The binder covered a patch of a NIPSNAP domain-containing protein from Streptomyces botrytidirepellens made up of an exposed strand edge, a neighboring helix and nearby loops. It laid its own first strand along that edge and its second helix against the target's helix. Every structure and every effect on binding described here came from a prediction model, and none was measured.

Target sequence: MLYLVYTFEATEYARRRLPEFWEWMRDRNEWFYAGLGMVQGTGWRIETSSSLLLIHHEVAFADDSGLAEYRAALAARGRDPAWEQRRLEQDRWYRIVRRGTHTSPPVPLDLPAAASRNGSRRDGRGRYLTGPRPRRALMNVDENPVDAARSQGEAAAG

Starting binder: MKIVTKEEMRELYRENLGNAEIYFEFPDKGSPIVTMFIYRDGKISEYQAELTFDEFSELLSVQKF

Backbone model:
């Protein structure tokens, strides 16, 4: 499994409107991940040791081919101005402050079993990633630089 | 894994700030499902609640940001 990992910092606008922010995130993620069948699962975690509202977001792929397909799909969607305009709504709510890739699950549970537990998703968004993990492992994101121009997926998911 | 109320989850988080992880899911419809792991005395405890967006926001207010 290969994981794309982001850290989002909520803006002041978001922090003042948290219930609205979570509702926006739900609707945005339903739209964003729709039809992205190469995504094996997504995960969301709140940073509990920060004076900032930091949100860790994880996207799981079976292998490098899945990640490459994901980036190509987002680049293609990004050529549609209407899609790109909606993607840029995220700038009002959060910014990406860290990104990287990781070769072991950020969640200690077996990801295929967790994905199986959730079953198939109607719109191909994949399964939710949840579970306990060692605190050190959560802070050790492998900073594998994304060499693709613009890394459309990381900005968009992020 | 223990299902808890919003009040129980808020109190657990307050008592274990710095030793908790909060995960959440956005189901297709309904309220977010929130899972909290508490790491204490070499043990991992798992608590889950279905919270409205307002209740989730109130939970997070324990963490000052």
């Amino acid at each position: 499994m290969l994981y794309l990992v982001y850290t989002f910092e909520a803006t002041e606008y978001a922090r003042r409107r948290l219930p609205e922010f979570w509702e926006w995130m739900r609707d945005r993620n339903e739209w964003f991940y729709a039809g992205l069948g190469m995504v094996q699962g997504t995960g969301w975690r709140i940073e509990t040791s920060s004076s900032l509202l930091l949100i860790h977001h994880e996207v799981a792929f079976a292998d490098d081919s899945g990640l490459a397909e994901y980036r190509a799909a987002l680049a293609a969607r990004g050529r549609d101005p209407a899609w790109e305009q909606r993607r840029l709504e995220q700038d009002r709510w959060y910014r990406i402050v860290r990104r990287g890739t990781h070769t072991s699950p950020p969640v200690p549970l077996d990801l295929p079993a967790a994905a199986s537990r959730n079953g198939s998703r109607r719109d191909g968004r994949g399964r939710y990633l949840t579970g306990p993990r060692p605190r050190r492992a959560l802070m050790n994101v492998d900073e594998n630089p994304v060499d693709a121009a613009r890394s459309q997926g990381e900005a968009a998911a992020g | 894994m223990k299902i808890v109320t919003k009040e129980e989850m808020r109190e657990l988080y307050r008592e274990n700030l710095g030793n908790a992880e909060i995960y959440f899911e956005f189901p297709d419809k309904g309220s977010p499902i929130v899972t909290m792991f508490i790491y204490r005395d070499g043990k991992i405890s798992e608590y889950q609640a279905e919270l409205t967006f307002d209740e989730f926001s109130e939970l997070l207010s324990v963490q000052k940001f």

Each round edited the working design, the best-ranked binder up to that point.

## Round 1: Positions 24, 26, 27 and 60

The binder received F24->R, F26->V, P27->L and L60->M. F24 had touched the target's W22, W44, I46 and I55, and F26 its M25, R26 and W44. P27 had grazed target R26 and Y128, while L60 lay against W22 and I46.

The variant ranked about the same and was not kept. In a shifted pose, R24 retained the backbone bond to target W44, V26 and L27 bonded to T42, and M60 preserved the leucine's contacts. New backbone bonds may have offset the lost aromatic packing.

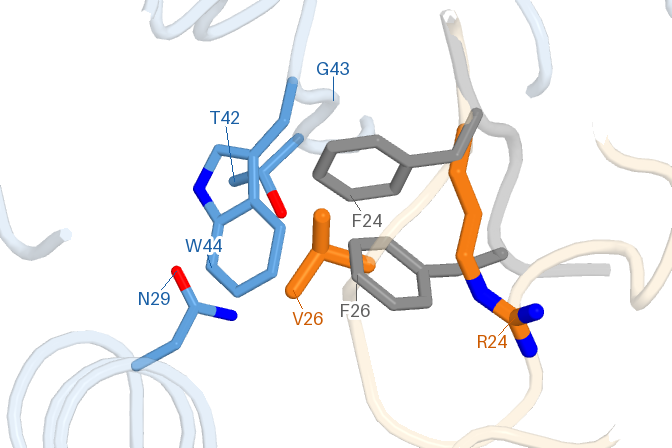
F26->V and F24->R near target N29, T42, G43 and W44, with old side chains gray, new ones orange and target residues blue. Throughout, dashed lines are the polar contacts of just the one model drawn; the discussion ignores those that don't recur across predictions.

## Round 2: Position 65

F65->Y added a hydroxyl to the binder's terminal ring, which had nestled among the target's L18, S51, L52 and L53.

It ranked far worse. Y65 found no stable contact, and the binder's first strand slid along the target into a different pairing. This leucine-rich spot probably could not accommodate a polar group.

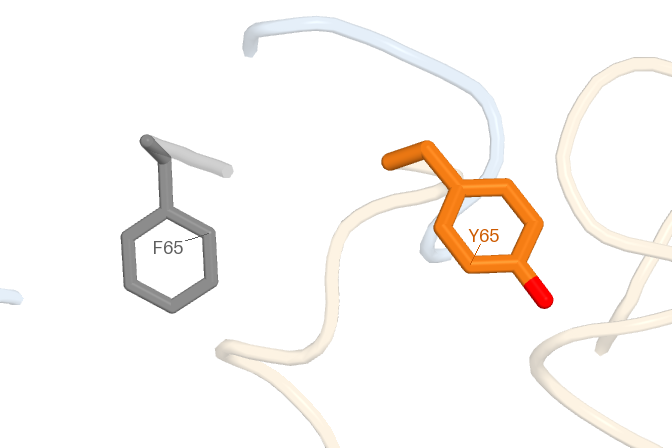
F65->Y, with no target residue near enough to be drawn.

## Round 3: Position 26

F26->W enlarged the ring that rested on the target's M25, R26 and W44.

The result ranked better and became the working design. W26 touched the same residues, probably covering them more fully with its broader indole. Farther away, binder G18 and N19 gained hydrogen bonds to target R136, and binder E21 to the backbone of R135.

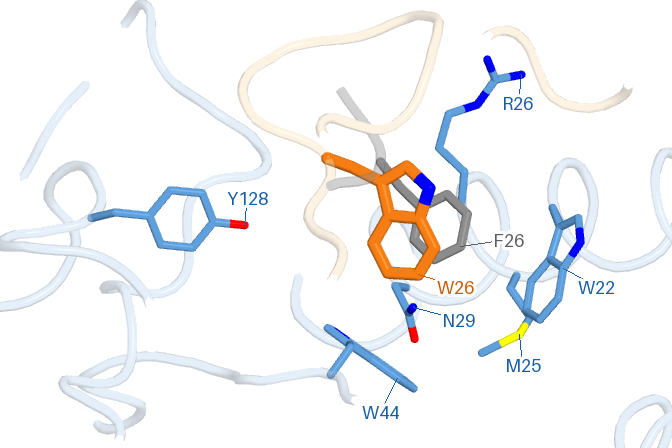
F26->W among target W22, M25, R26, N29, W44 and Y128.

## Round 4: Positions 27, 30, 35 and 57

The edits were P27->G, G30->K, T35->R and S57->Y. P27 had brushed target R127, G30's backbone had bonded to R26, and T35 had touched P132. S57 had sat against the target's L18 and P19 while hydrogen-bonding to W22.

Together they ranked far worse. The pose moved, positions 27, 30 and 35 had no lasting contacts, and Y57 kept only target P19. Tyrosine may have been too bulky between the helices, though any of the edits could have contributed.

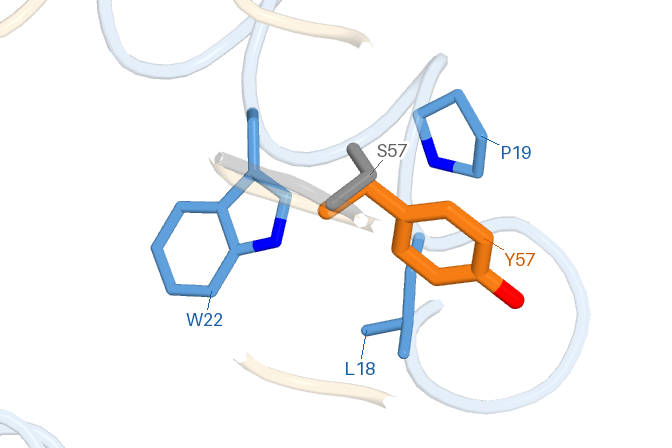
S57->Y beside target L18, P19 and W22.

## Round 5: Position 26

W26->S replaced the indole lying on the target's M25, R26 and W44 with a small polar side chain.

This design ranked far worse. The binder shifted, and S26 made only a backbone bond to target T42. Lost nonpolar coverage was the likely cause, although valine had been tolerated here alongside the other edits of round 1.

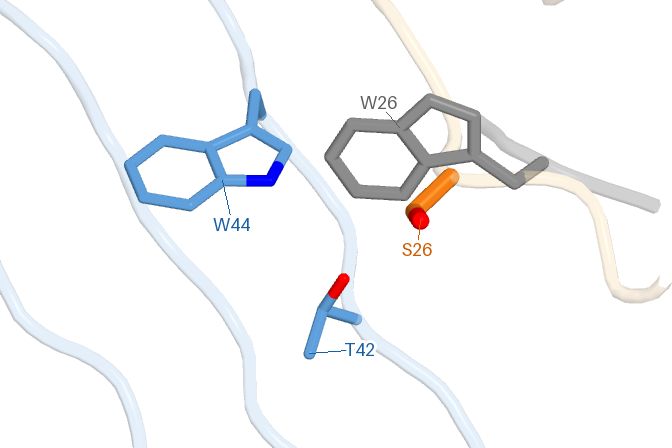
W26->S near target T42 and W44.

## Round 6: Position 44

I44->V trimmed a methyl group from a residue on the binder's third strand that touched target P134.

The ranking hardly moved, so I44 stayed. Valine still reached the proline, suggesting that the extra methyl added little.

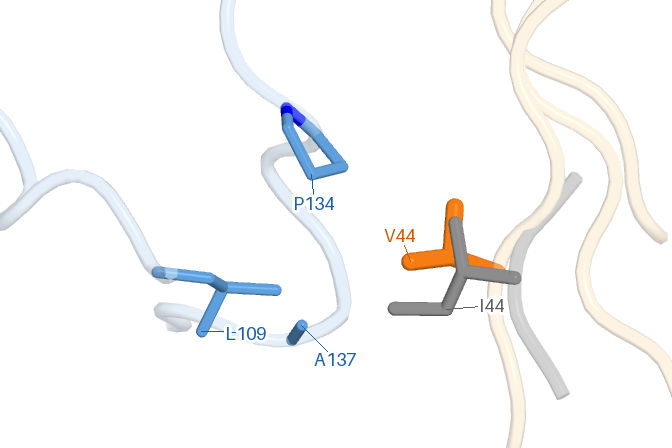
I44->V with target L109, P134 and A137.

## Round 7: Positions 23, 24, 30 and 57

This round combined Y23->I, F24->V, G30->P and S57->V. Y23 had leaned on the target's R45 and P132, and F24 on W22, W44, I46 and I55. G30 had hydrogen-bonded to target R26, and S57 to W22.

The combination ranked far worse, and the pose changed. I23 touched target R45 and T130, V24 kept only its backbone bond, and P30 and V57 lost the hydrogen bonds of their predecessors. Proline has no backbone NH and valine no hydroxyl, but the damage could not be assigned to one edit.

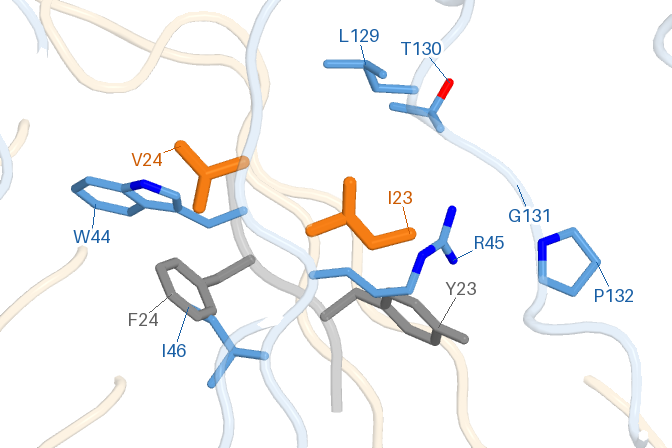
Y23->I and F24->V near target W44, R45, I46 and L129 to P132.

## Round 8: Position 23

Y23->D put a negative charge in place of the ring that contacted the target's R45 and P132.

The variant ranked worse. D23 formed a salt bridge with target R45 but no longer reached P132, and the shifted binder lost hydrogen bonds to R135 and R136. The charge pair apparently could not replace a ring spanning the target's strand and loop.

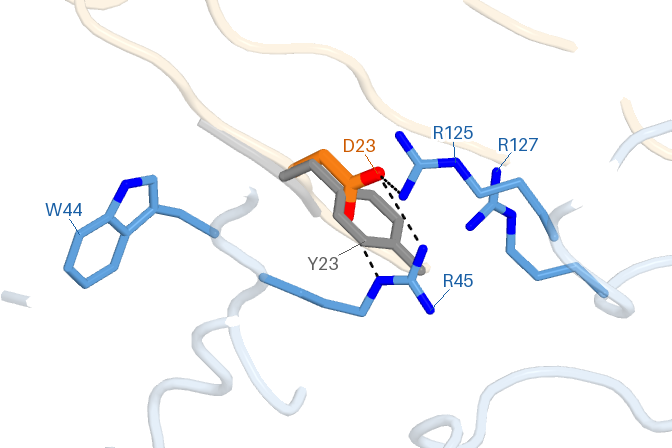
Y23->D with target W44, R45, R125 and R127.

## Round 9: Positions 6, 20, 27 and 64

K6->F, A20->V, P27->A and K64->G were made together. Neither lysine had a persistent target contact, A20's backbone had bonded to target T48, and P27 had only skimmed R127.

The set ranked better, and all four edits entered the working design. F6 and A27 made no stable contact, V20 kept the T48 bond, and G64 grazed target R15. Binder F24 also gained target M25. These small differences did not explain the improvement, though valine's preference for strands may have helped.

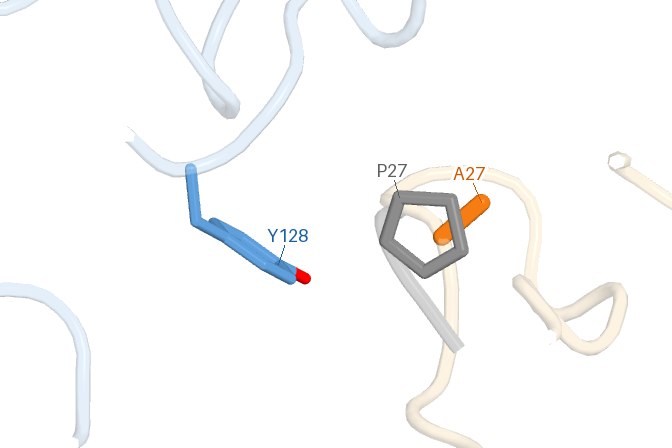
P27->A near target Y128.

## Round 10: Position 8

E8->Q removed a charge from the binder's first helix, at a position with no regular target contact.

It ranked about level and was set aside. Q8 also stayed clear of the target, which probably explains the indifference.

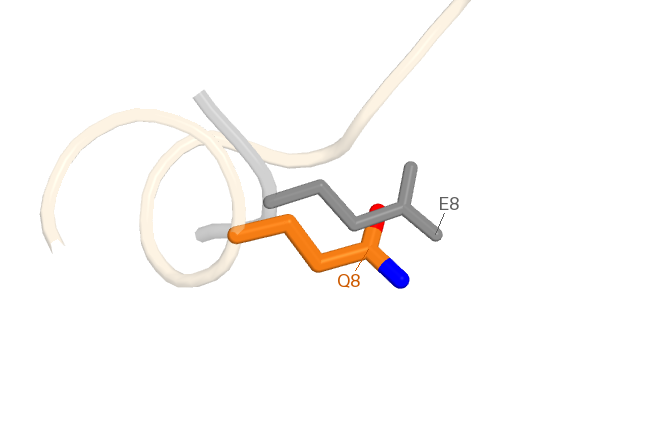
E8->Q, with no target residue within drawing range.

## Round 11: Position 21

E21->D shortened an acid that lay against target R135, formed a salt bridge with it and hydrogen-bonded to its backbone.

With the ranking essentially unchanged, E21 remained. D21 lost the hydrogen bond but kept the packing and the salt bridge, so either acid seemed able to serve this arginine.

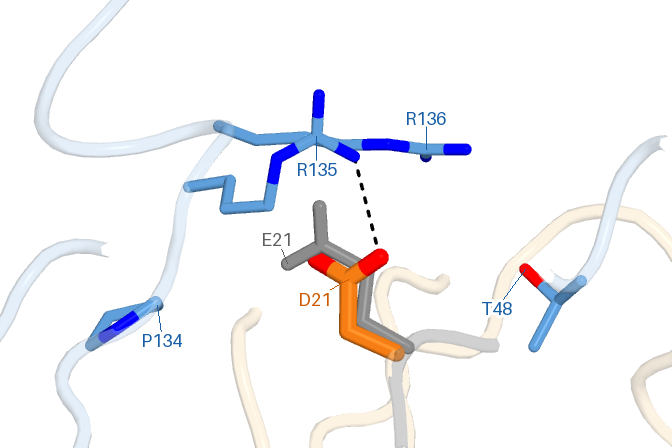
E21->D beside target T48, P134, R135 and R136.

## Round 12: Positions 21, 23, 60 and 65

The binder took E21->G, Y23->N, L60->A and F65->Y. E21 had paired with target R135, and Y23 had touched R45, P132 and R133. L60 had rested on the target's W22 and I46, and F65 on S51, L52 and L53.

The design ranked far worse. In the altered pose, G21 had no partner, N23 and A60 only grazed the target, and Y65 held on to target L52 and L53. F65->Y had been harmful alone, and shrinking the other side chains plausibly added to the cost.

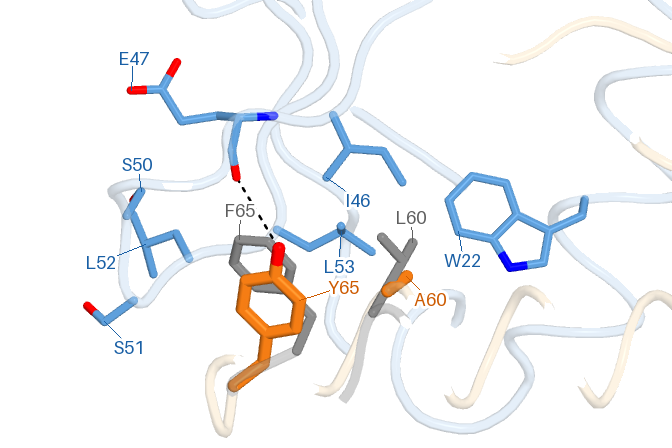
F65->Y and L60->A near target W22, I46, E47 and S50 to L53.

## Round 13: Position 44

I44->V was tried on the updated working design, where the isoleucine touched target P134 and A137.

Once more it ranked about the same and was not adopted. V44 kept target P134 and traded A137 for L138, apparently an even exchange of nonpolar contacts.

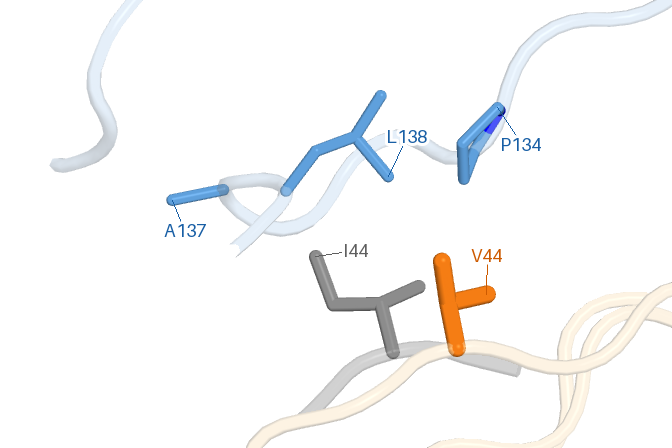
I44->V against target P134, A137 and L138.

## Round 14: Position 53

F53->L altered a residue on the binder's second helix that spread across the target's P19, W22, E23 and R26.

Leucine ranked worse. It reached only target W22 and E23, and binder G30 lost its bond to R26. Covering successive turns of the target helix probably took a broad, flat ring.

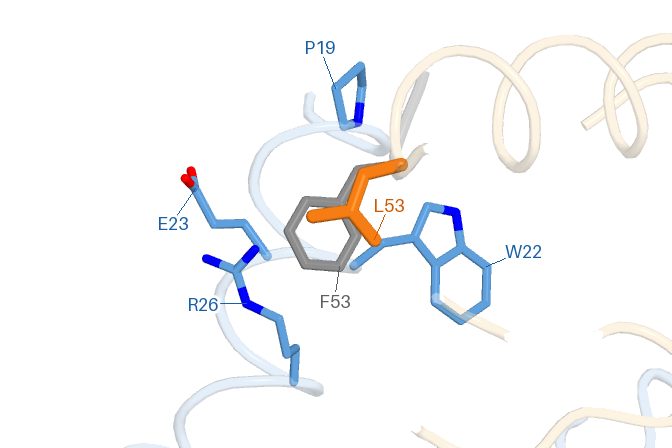
F53->L facing target P19, W22, E23 and R26.

## Round 15: Position 24

F24->M put a flexible chain in place of the ring surrounded by the target's W22, M25, W44, I46 and I55.

It ranked on a par with the working design, which kept F24. M24 touched only target W44 and retained the backbone bond, while binder Y23 and E25 gained contacts around target R127 and Y128. Those gains may have compensated, or the ring mattered less than its many neighbors suggested.

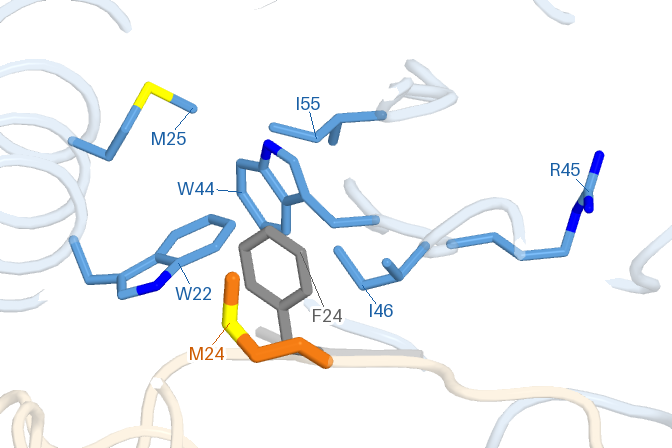
F24->M among target W22, M25, W44, R45, I46 and I55.

## Round 16: Position 33

I33->L changed a residue on the binder's second strand that had no consistent contact with the target.

The ranking held steady, and the edit was dropped. L33 likewise stayed off the interface, as might be expected of such a conservative swap.

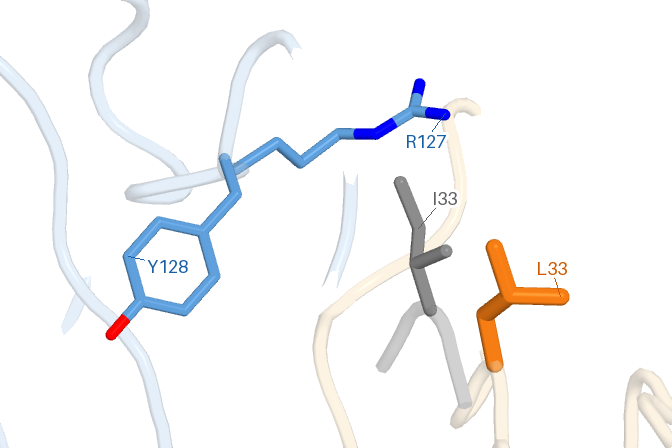
I33->L in the vicinity of target R127 and Y128.

## Round 17: Positions 25, 44, 56 and 63

The edits were E25->R, I44->M, F56->Y and Q63->I. E25 had touched target Y128, I44 had met P134 and A137, and F56 had lain on W22 and I46. Q63 had hydrogen-bonded to the backbone of target T48.

This variant ranked far worse. The pose shifted, R25 and M44 lost contact, Y56 kept only target W22, and I63 touched T48 without the bond. An arginine facing an arginine-rich region, or a hydroxyl in a nonpolar site, could have been responsible, but neither was tested alone.

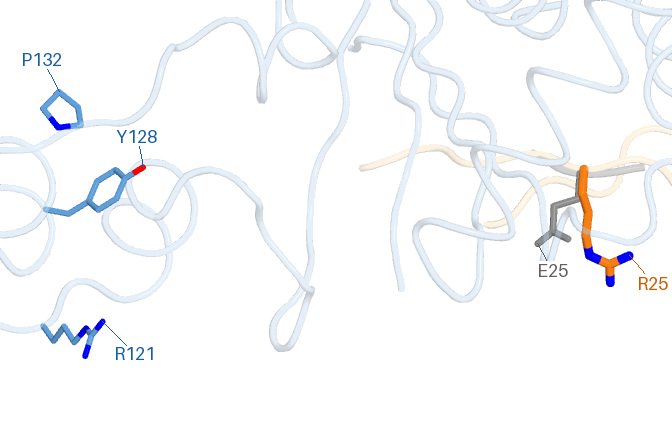
E25->R near target R121, Y128 and P132.

## Round 18: Position 19

N19->D gave a negative charge to the loop residue that hydrogen-bonded to target R136.

It ranked much the same, leaving N19 in place. D19 made a salt bridge with that arginine, perhaps worth no more than the hydrogen bond once the cost of shedding water was paid.

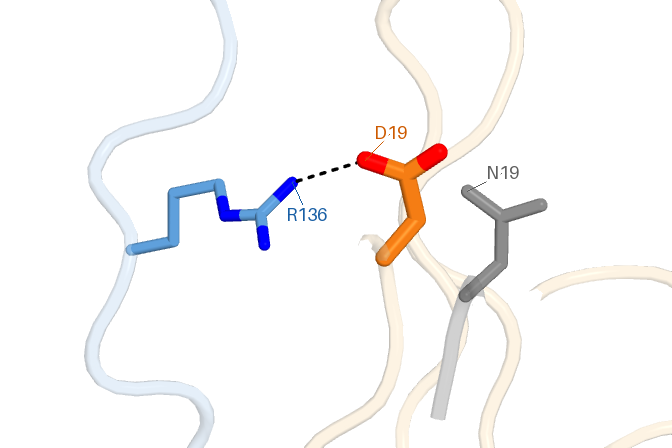
N19->D next to target R136.

## What this target wants

The best design carried F26->W from round 3 and K6->F, A20->V, P27->A and K64->G from round 9. It ranked far better than the starting binder, with a confidently predicted interface.

Final binder: MKIVTFEEMRELYRENLGNVEIYFEWADKGSPIVTMFIYRDGKISEYQAELTFDEFSELLSVQGF

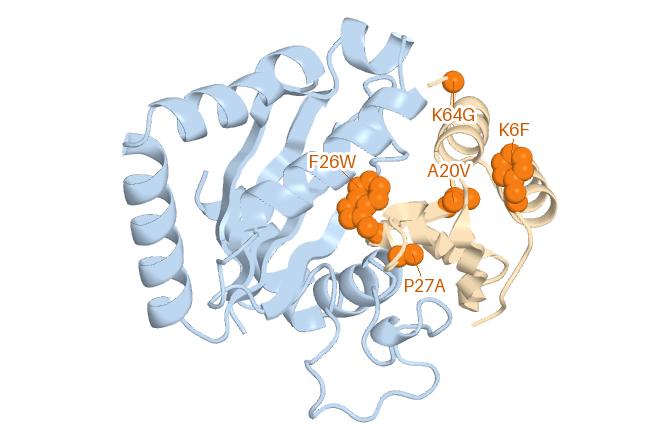
The final complex, with the target pale blue, the binder pale orange and side chains that differ from the start as orange spheres.

The predictions favored a binder strand paired backbone to backbone with the target's W44 and I46, supported by aromatic side chains. On the binder, they preferred tryptophan at 26 over target M25 and R26, tyrosine at 23 between R45 and P132, phenylalanine at 53 across the target helix, and phenylalanine at 65 against L52 and L53. Binder F56, S57 and L60 surrounded target W22, although they were only ever edited in groups.

Other binder positions allowed more freedom. Methionine served at 24, valine at 44, either acid at 21 facing target R135, and asparagine or aspartate at 19 facing R136. The changes to avoid, by these predictions, were a hydroxyl on the ring at 65, a small polar residue at 26, leucine at 53, and giving up the ring at 23 for a salt bridge.